# Helix by helix against subunit E: a binder design run

The target is NADH-quinone oxidoreductase subunit E from Parvularculaceae.

Target sequence: MTLASIIEPYVGKTGGLISALHAVQKEHGFLPEDTEAVAADVFNLTRAEVKGVISFYHDFKRAPQGETVVRVCAAEACQATGGRALVAALEKKFALKMGDTSASKDLTLEPVYCLGLCSCAPSAMVGDRLVARANADKIGAVVEKTKKERAS

Starting design: SYIRRRLRIFKHFLDYLSEQLKQGGKLRKIRRELRRTRRRMRRVMRKYPGEARKFARLIDMLFELRQKIEERLAAQ

Backbone model:
């Protein structure tokens, strides 16, 4: 689908720009470089305004990510309840640093700051799957399950 | 101008959260995102105190959204 075809249905809708950007990211896994120009044109906005929206929170990605993305909560509450130890364990388990994508492009490990799961800390996500009271073994199992489902 | 662009950016986010609320989105998530938007907006207002009046409509929108969210949470 073209960027314009993904974005155009949101014109005139309340909050349509951000909804359209989420739809683009859902389709492509990230926001392609042309997204600013196409959204600005379709919504009749400046590129600076669209860029401002894209850069405002960390929700939007500007580059391809690994096929499986592990997100670890780096919020202060999660770090105080074992999140720092979880990050260290994951970096060792996957041989990756926080923020990196594996050479095979099958895995990305990155921080997230706004899961809102302080009572379930430490918390993480594997793709769209939430892992409460996470440890490296639980996360590893969910990663393997996700890989098997994709291969099928 | 810089301030007018920031006002439009904040409005995009408040409109998005309003739509998420209307569509039955997760109330606690919407409240958390609204709180973060408010914090960012207050940070800009503190940096540019001579421009604070321009945020009045956005503050009203934010308050109305927060009230609706809290009412729905209380009804659960």
């Amino acid at each position: 689908m073209t960027l314009a075809s993904i974005i155009e249905p949101y014109v005139g809708k309340t909050g349509g720009l951000i909804s359209a950007l989420h739809a683009v990211q859902k389709e492509h896994g990230f926001l392609p470089e042309d997204t600013e120009a196409v959204a600005a044109d379709v919504f009749n906005l400046t590129r600076a305004e669209v860029k401002g929206v894209i850069s405002f929170y960390h929700d939007f990605k500007r580059a391809p990510q690994g096929e499986t993305v592990v997100r670890v909560c780096a919020a202060e509450a999660c770090q105080a309840t074992g999140g720092r130890a979880l990050v260290a364990a994951l970096e060792k388990k996957f041989a990756l640093k926080m923020g990196d994508t594996s050479a095979s492009k099958d895995l990305t490990l990155e921080p997230v700051y706004c899961l809102g799961l302080c009572s379930c800390a430490p918390s993480a996500m594997v793709g769209d799957r939430l892992v409460a009271r996470a440890n490296a073994d639980k996360i590893g199992a969910v990663v393997e399950k996700t890989k098997k489902e994709r291969a099928s | 101008s810089y301030i007018r662009r920031r006002l439009r950016i904040f409005k995009h986010f408040l409109d998005y959260l309003s739509e998420q609320l209307k569509q039955g989105g997760k109330l606690r998530k919407i409240r958390r995102e609204l709180r973060r938007t408010r914090r960012r907006m207050r940070r800009v207002m503190r940096k540019y105190p001579g421009e604070a009046r321009k945020f009045a409509r956005l503050i009203d929108m934010l308050f109305e959204l927060r009230q609706k969210i809290e009412e729905r949470l209380a009804a659960q």

Nothing here was measured: the structures and the effects on binding are all computed predictions.

## The middle of helix 1

Trial 1 combined H12Y, in helix 1, with R36I, in helix 2, on the starting design, which served as the first baseline. Bearing these substitutions, the binder was predicted to bind the target far less strongly, so the baseline stayed. Binder His12 had touched target Leu17, Glu49 and Val53 and hydrogen-bonded to Glu49, while Arg36 only grazed Tyr57. The variant gave no settled pose, so its new contacts are unknown. Tyrosine is bulkier than histidine and may have fitted poorly beside Glu49.

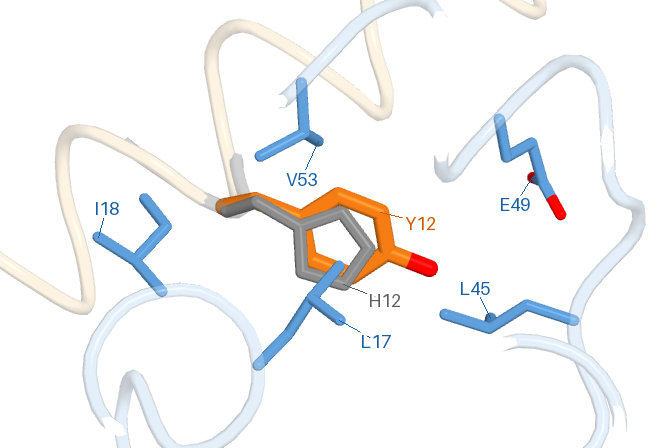
H12Y, with the old side chain in gray, the new one in orange and target residues including Leu17, Glu49 and Val53 in blue. These views use one predicted model apiece and draw its polar contacts as dashes; the discussion ignores those that don't recur across predictions.

Trial 2 paired R8H with E19K, both in helix 1. When they were introduced into the baseline, predicted binding declined sharply, and neither was kept. Arg8 had formed a salt bridge with target Glu49; Glu19 had only skimmed Thr14. The model did not settle on a pose. Histidine is shorter than arginine and mostly uncharged at neutral pH, so a weakened attraction to Glu49 is a reasonable inference, though E19K may have contributed.

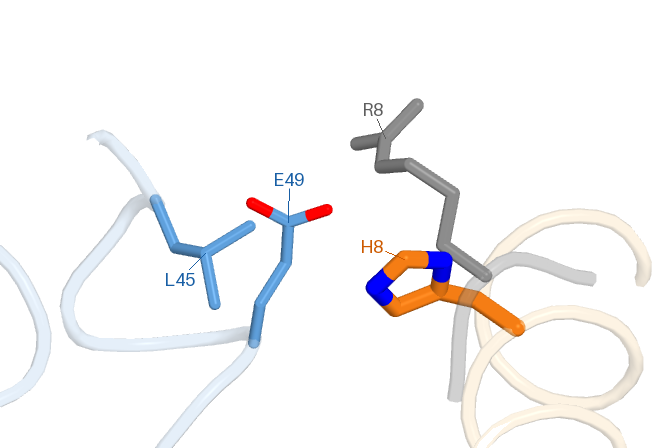
R8H, shown with target residues Leu45 and Glu49.

Trial 3 made three changes along helix 1: F13L, D15Y and E19Q. On the target, the modelled result was a probable severe impairment, and the baseline was unchanged. Phe13 had sat among Ile18, Val53, Phe56 and Tyr57 of the target, and Asp15 had rested against Thr14. No dependable pose emerged. Leucine is nonpolar but lacks the aromatic ring, which may have cost contact with this cluster; the effect of each substitution cannot be separated.

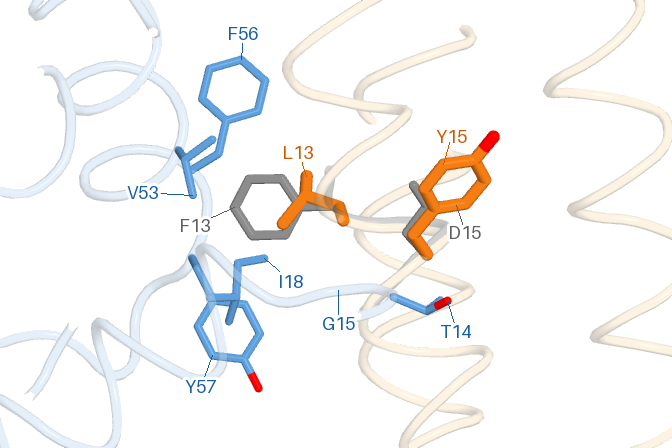
F13L and D15Y, shown with target residues including Thr14, Ile18, Val53, Phe56 and Tyr57.

Trial 4 brought together R6K, R8G and H12V, again in helix 1. It seemed from the predictions that this set, placed in the baseline, was strongly unfavorable to binding, and it was dropped. Arg6 had no lasting contact with the target, and lysine keeps its positive charge, so the other two changes are the likelier sources of harm. Glycine cannot form Arg8's salt bridge with Glu49, and valine cannot form His12's hydrogen bond to the same residue. The pose was again unresolved.

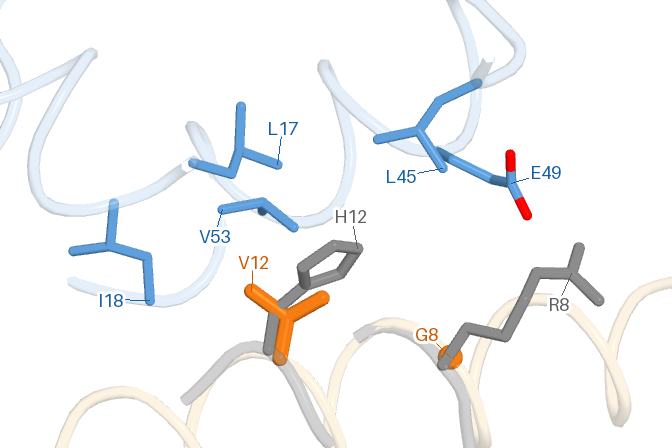
H12V and R8G, shown with target residues including Leu17, Glu49 and Val53.

## Phe13 and its surroundings

Trial 5 joined F13T in helix 1 to R36V and T37S in helix 2. The substituted binder was predicted to grip the target less tightly, and the baseline stood. This time there was a pose to inspect. Thr13 merely brushed Ile18 and Phe56, where Phe13 had made broad contact with four target residues. The slight touches of Arg36 and Thr37 on Tyr57 vanished. Tyr16 and Glu33 of the binder gained contacts with Tyr57, evidently without making up the difference. The small threonine probably left the nonpolar cluster poorly filled.

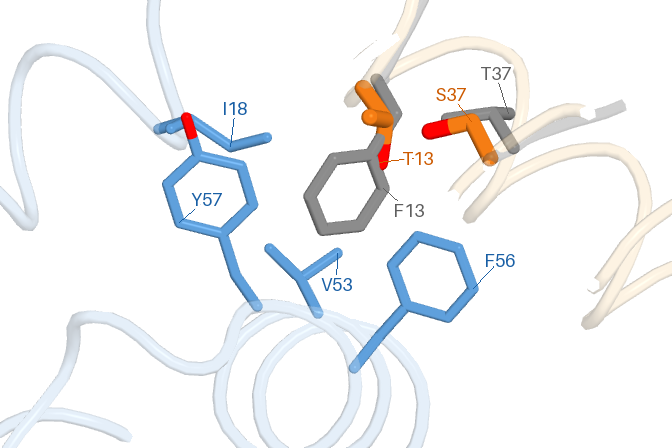
F13T and T37S, shown with target residues Ile18, Val53, Phe56 and Tyr57.

Trial 6 placed H12F and Y16K on the same face of helix 1. Swapping them in was predicted to leave the binder a much weaker binder of the target, and the baseline remained. Phenylalanine cannot replace the hydrogen bond from His12 to Glu49. Tyr16 had lain against Ile18 and His22, where lysine offers a flexible charged chain instead of an aromatic ring. Either loss could matter, but the pair was not separated and its pose was uncertain.

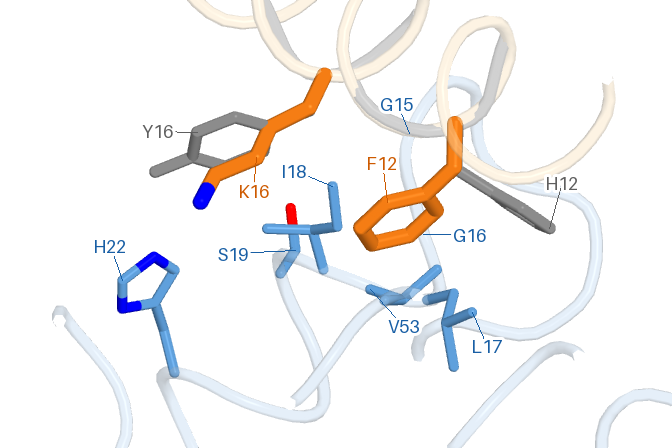
H12F and Y16K, laid onto the earlier design's pose, with target residues including Leu17, Ile18, His22 and Val53.

Trial 7 tested F10Y and F13H in helix 1 with R36H in helix 2. Bearing these three substitutions, the binder was predicted to bind the target far less strongly, and none was carried forward. Phe10 had rested against target Phe56, and Phe13 had filled the neighboring cluster. Since the model reached no reliable pose, the contacts do not explain the result, and no single change can be blamed.

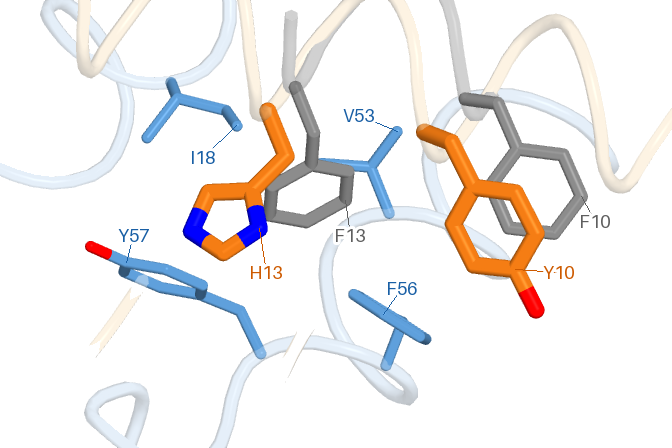
F13H and F10Y, shown with target residues Ile18, Val53, Phe56 and Tyr57.

Trial 8 combined I9M, F13I and Y16N, all in helix 1. When they were introduced into the baseline, predicted binding declined sharply, and the baseline was kept. Ile9 had touched Gly52 and Val53. Isoleucine at 13 is nonpolar but has no ring, and asparagine at 16 is small and polar. Losing two aromatic side chains at once plausibly weakened the contact with Ile18 and its neighbors, although no firm pose confirmed it.

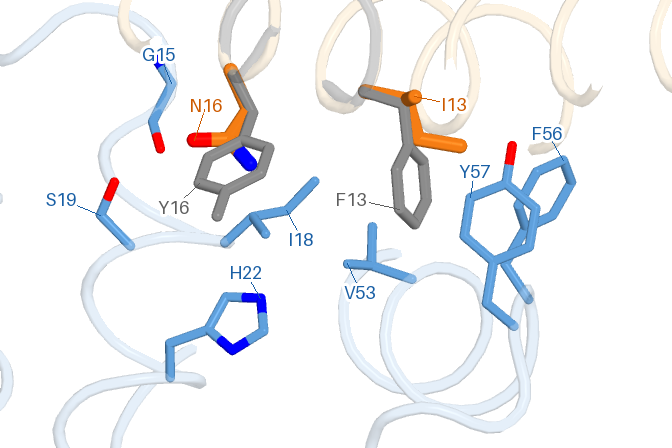
F13I and Y16N, laid onto the earlier design's pose, with target residues including Ile18, His22, Val53, Phe56 and Tyr57.

## The first turns of helix 1

Trial 9 introduced R5Y and I9K. On the target, the modelled result was a probable severe impairment, so both were set aside. Arg5 had lain against Ala48 and Glu49, and Ile9 against Gly52 and Val53. Lysine puts a charge where Ile9 had met nonpolar Val53, a likely penalty; tyrosine at 5 also gives up a positive charge near Glu49. The variant's own contacts could not be read.

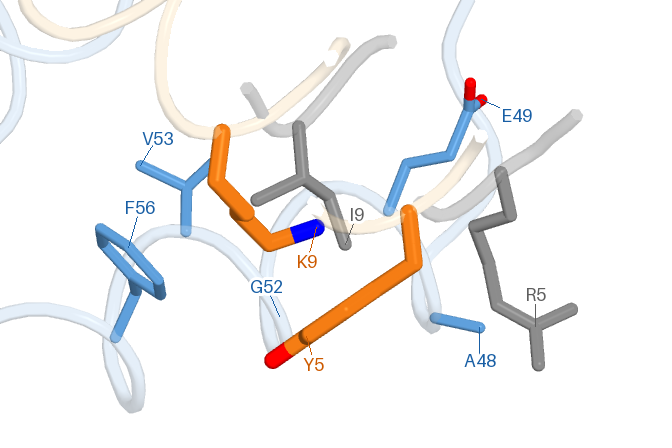
I9K and R5Y, shown with target residues Ala48, Glu49, Gly52, Val53 and Phe56.

Trial 10 changed R8E and I9F in helix 1 and R40E in helix 2. It seemed from the predictions that this set, placed in the baseline, was strongly unfavorable to binding, and it was rejected. Glutamate at 8 would set a negative charge against target Glu49, replacing attraction with repulsion. Arg40 had also been lost, along with its side-chain hydrogen bond to the backbone of Phe56. With no settled pose, the shares of the three changes remain unknown.

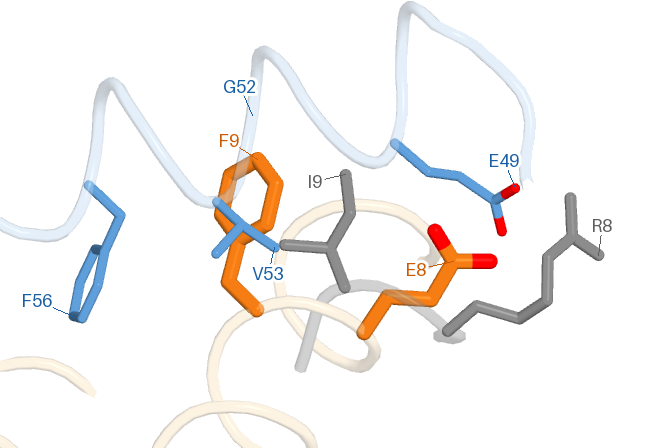
I9F and R8E, shown with target residues Glu49, Gly52, Val53 and Phe56.

## Helix 2 against Phe56, Tyr57 and the Cys114 loop

Trial 11 combined F10Y in helix 1 with R32K and R36K in helix 2. The substituted binder was predicted to grip the target less tightly, and the baseline held. Tyr10 still rested against Phe56, Lys36 still only grazed Tyr57, and Lys32 gained contact with Cys114. The one visible loss was Arg5's contact with Glu49. These contacts do not clearly account for the decline.

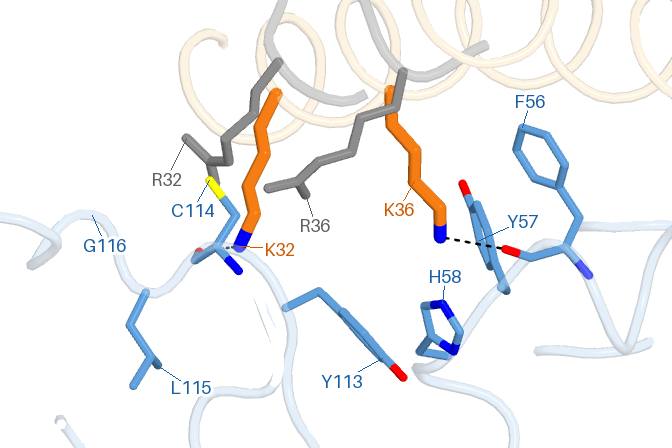
R36K and R32K, shown with target residues including Phe56, Tyr57, Tyr113 and Cys114.

Trial 12 brought F13H in helix 1 together with E33H and R36H in helix 2. Swapping them in was predicted to leave the binder a stronger binder of the target, and this design became the new baseline. His13 kept all four contacts of Phe13 and added a side-chain hydrogen bond to the backbone of Val53. His33 rested against Tyr57, its backbone hydrogen-bonded to that residue, and it made a further hydrogen bond to Asp59. His36 touched Phe56 and Tyr57 and hydrogen-bonded through its side chain to the backbone of Phe56. Histidine can offer both a flat ring and polar nitrogens, which probably suits this mixed surface. Trial 7 had shared F13H and R36H but carried F10Y instead of E33H, so the benefit may depend on the combination.

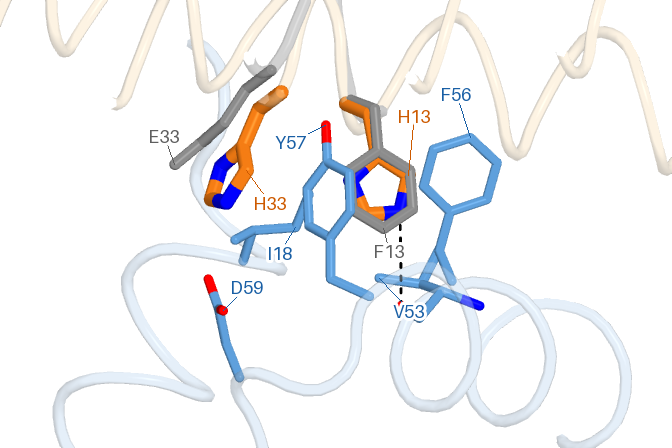
F13H and E33H, shown with target residues Ile18, Val53, Phe56, Tyr57 and Asp59.

Trial 13 added F10Y, E19M and R32N to the new baseline. Bearing these substitutions, the binder was predicted to bind the target with about the same strength, so the baseline was retained. Tyr10 kept its contact with Phe56, and Met19 made only light touches on Thr14 and Ser19. In this baseline Arg32 had touched Cys114 and hydrogen-bonded through its side chain to the backbone of Tyr113; Asn32 lost both contacts. Their loss apparently cost little, or was offset by the other changes.

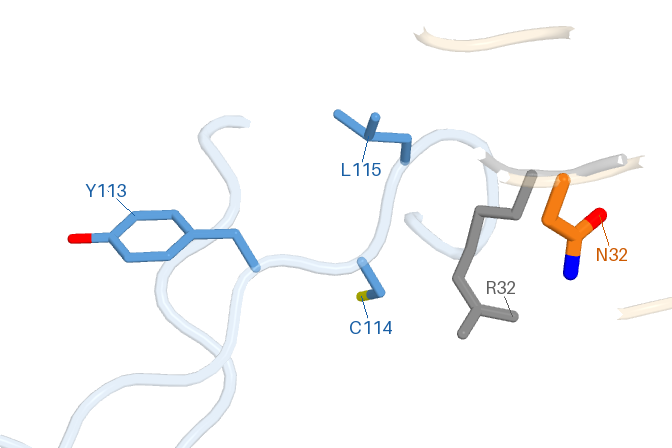
R32N, shown with target residues Tyr113, Cys114 and Leu115.

Trial 14 paired R28F with T37V in helix 2. When they were introduced into the baseline, predicted binding improved, and both were carried forward. Val37 kept the contact with Phe56 but gave up Thr37's hydrogen bond to Tyr57. Phe28 lightly touched Cys114, where Arg28 had reached nothing, and Arg5 lost its contact with Glu49. A nonpolar valine probably suits Phe56, but the two substitutions were not tested apart.

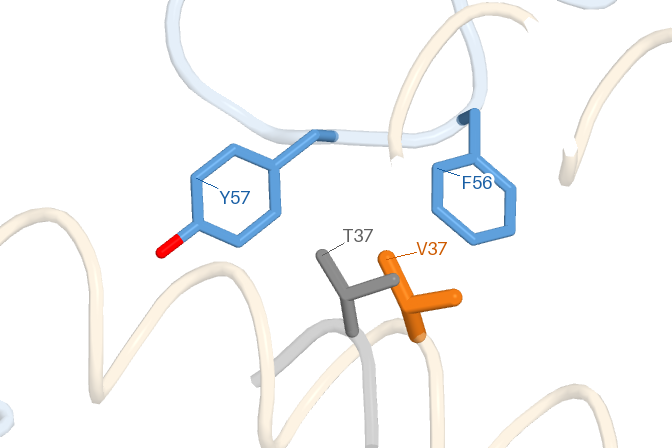
T37V, shown with target residues Phe56 and Tyr57.

## Both helices together

Trial 15 combined I9V and H12F in helix 1 with H33I in helix 2. On the target, the modelled result was a probable severe impairment, and the baseline stayed. The whole pose shifted. Val9 moved to Leu45, Phe12 met Gly15, Leu17 and Phe43, and Arg8 lost its salt bridge with Glu49. Phe10 left Phe56, and Ile33 touched Tyr57 without the former backbone hydrogen bond. A new hydrogen bond from His13 to Tyr57 did not compensate. Losing His12's polar link to Glu49 may have helped to release the original arrangement.

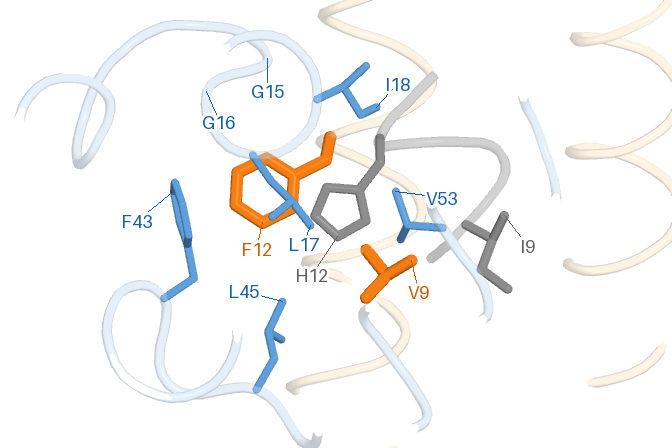
H12F and I9V, shown with target residues including Gly15, Leu17, Phe43, Leu45 and Val53.

## Positions facing away from the target

Trial 16 changed K11R in helix 1, K26D in a loop and A56R in helix 3. It seemed from the predictions that the set, placed in the baseline, was more or less inconsequential for binding, and the baseline was kept. None of the three positions had a lasting target contact before or after, which fits the small effect.

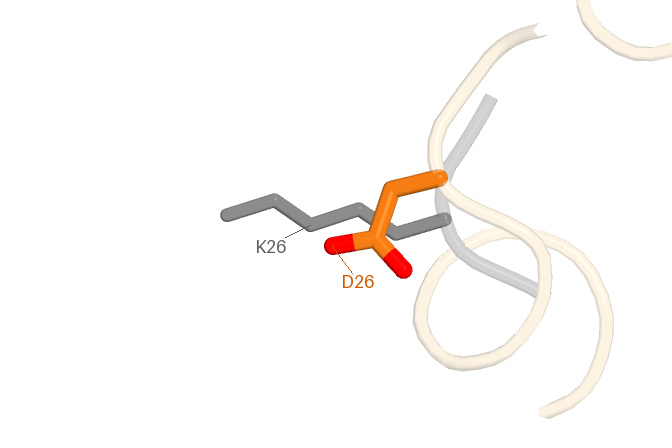
K26D, with no target residue close enough to be drawn.

The overall best was therefore the design from trial 14, carrying F13H, E33H, R36H, R28F and T37V, and predicted to bind far more strongly than the starting design.

Final design: SYIRRRLRIFKHHLDYLSEQLKQGGKLFKIRRHLRHVRRRMRRVMRKYPGEARKFARLIDMLFELRQKIEERLAAQ

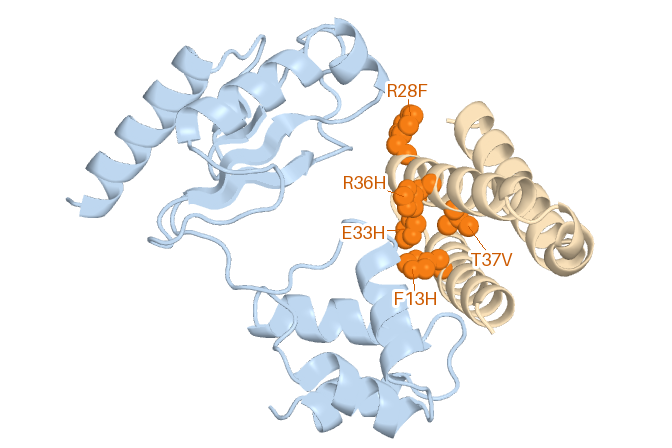
The whole final complex, with the target in pale blue, the binder in pale orange and the side chains that differ from the start as orange spheres.

## What this target wants from a binder

The predictions favor a helix 1 that keeps Arg8 and His12 facing target Glu49. Every replacement tried at either position came with a large predicted loss, though always alongside other changes. Position 8 appears to want a long, positively charged side chain; position 12 appears to want histidine, and not valine, phenylalanine or tyrosine.

Ile9 is best kept for Gly52, Val53 and Phe56: methionine, lysine, phenylalanine and valine all appeared in much weaker sets. Tyr16 should probably remain aromatic beside Ile18 and His22. Position 10 needs an aromatic ring against Phe56, and tyrosine kept that contact wherever a pose could be read, with mixed outcomes overall.

At position 13, the predictions favor histidine in company with His33 and His36, while leucine, isoleucine and threonine all came with losses. In helix 2, His33 and His36 suit Tyr57 and Phe56 by combining ring contact with hydrogen bonds, and Val37 offers Phe56 a nonpolar partner. The value of Phe28 is less certain.

The main things to avoid are a negative charge facing Glu49, a charged side chain at position 9 and small side chains in the cluster around Ile18, Val53 and Phe56. Positions 11, 26 and 56, which do not touch the target, look free to vary for other purposes.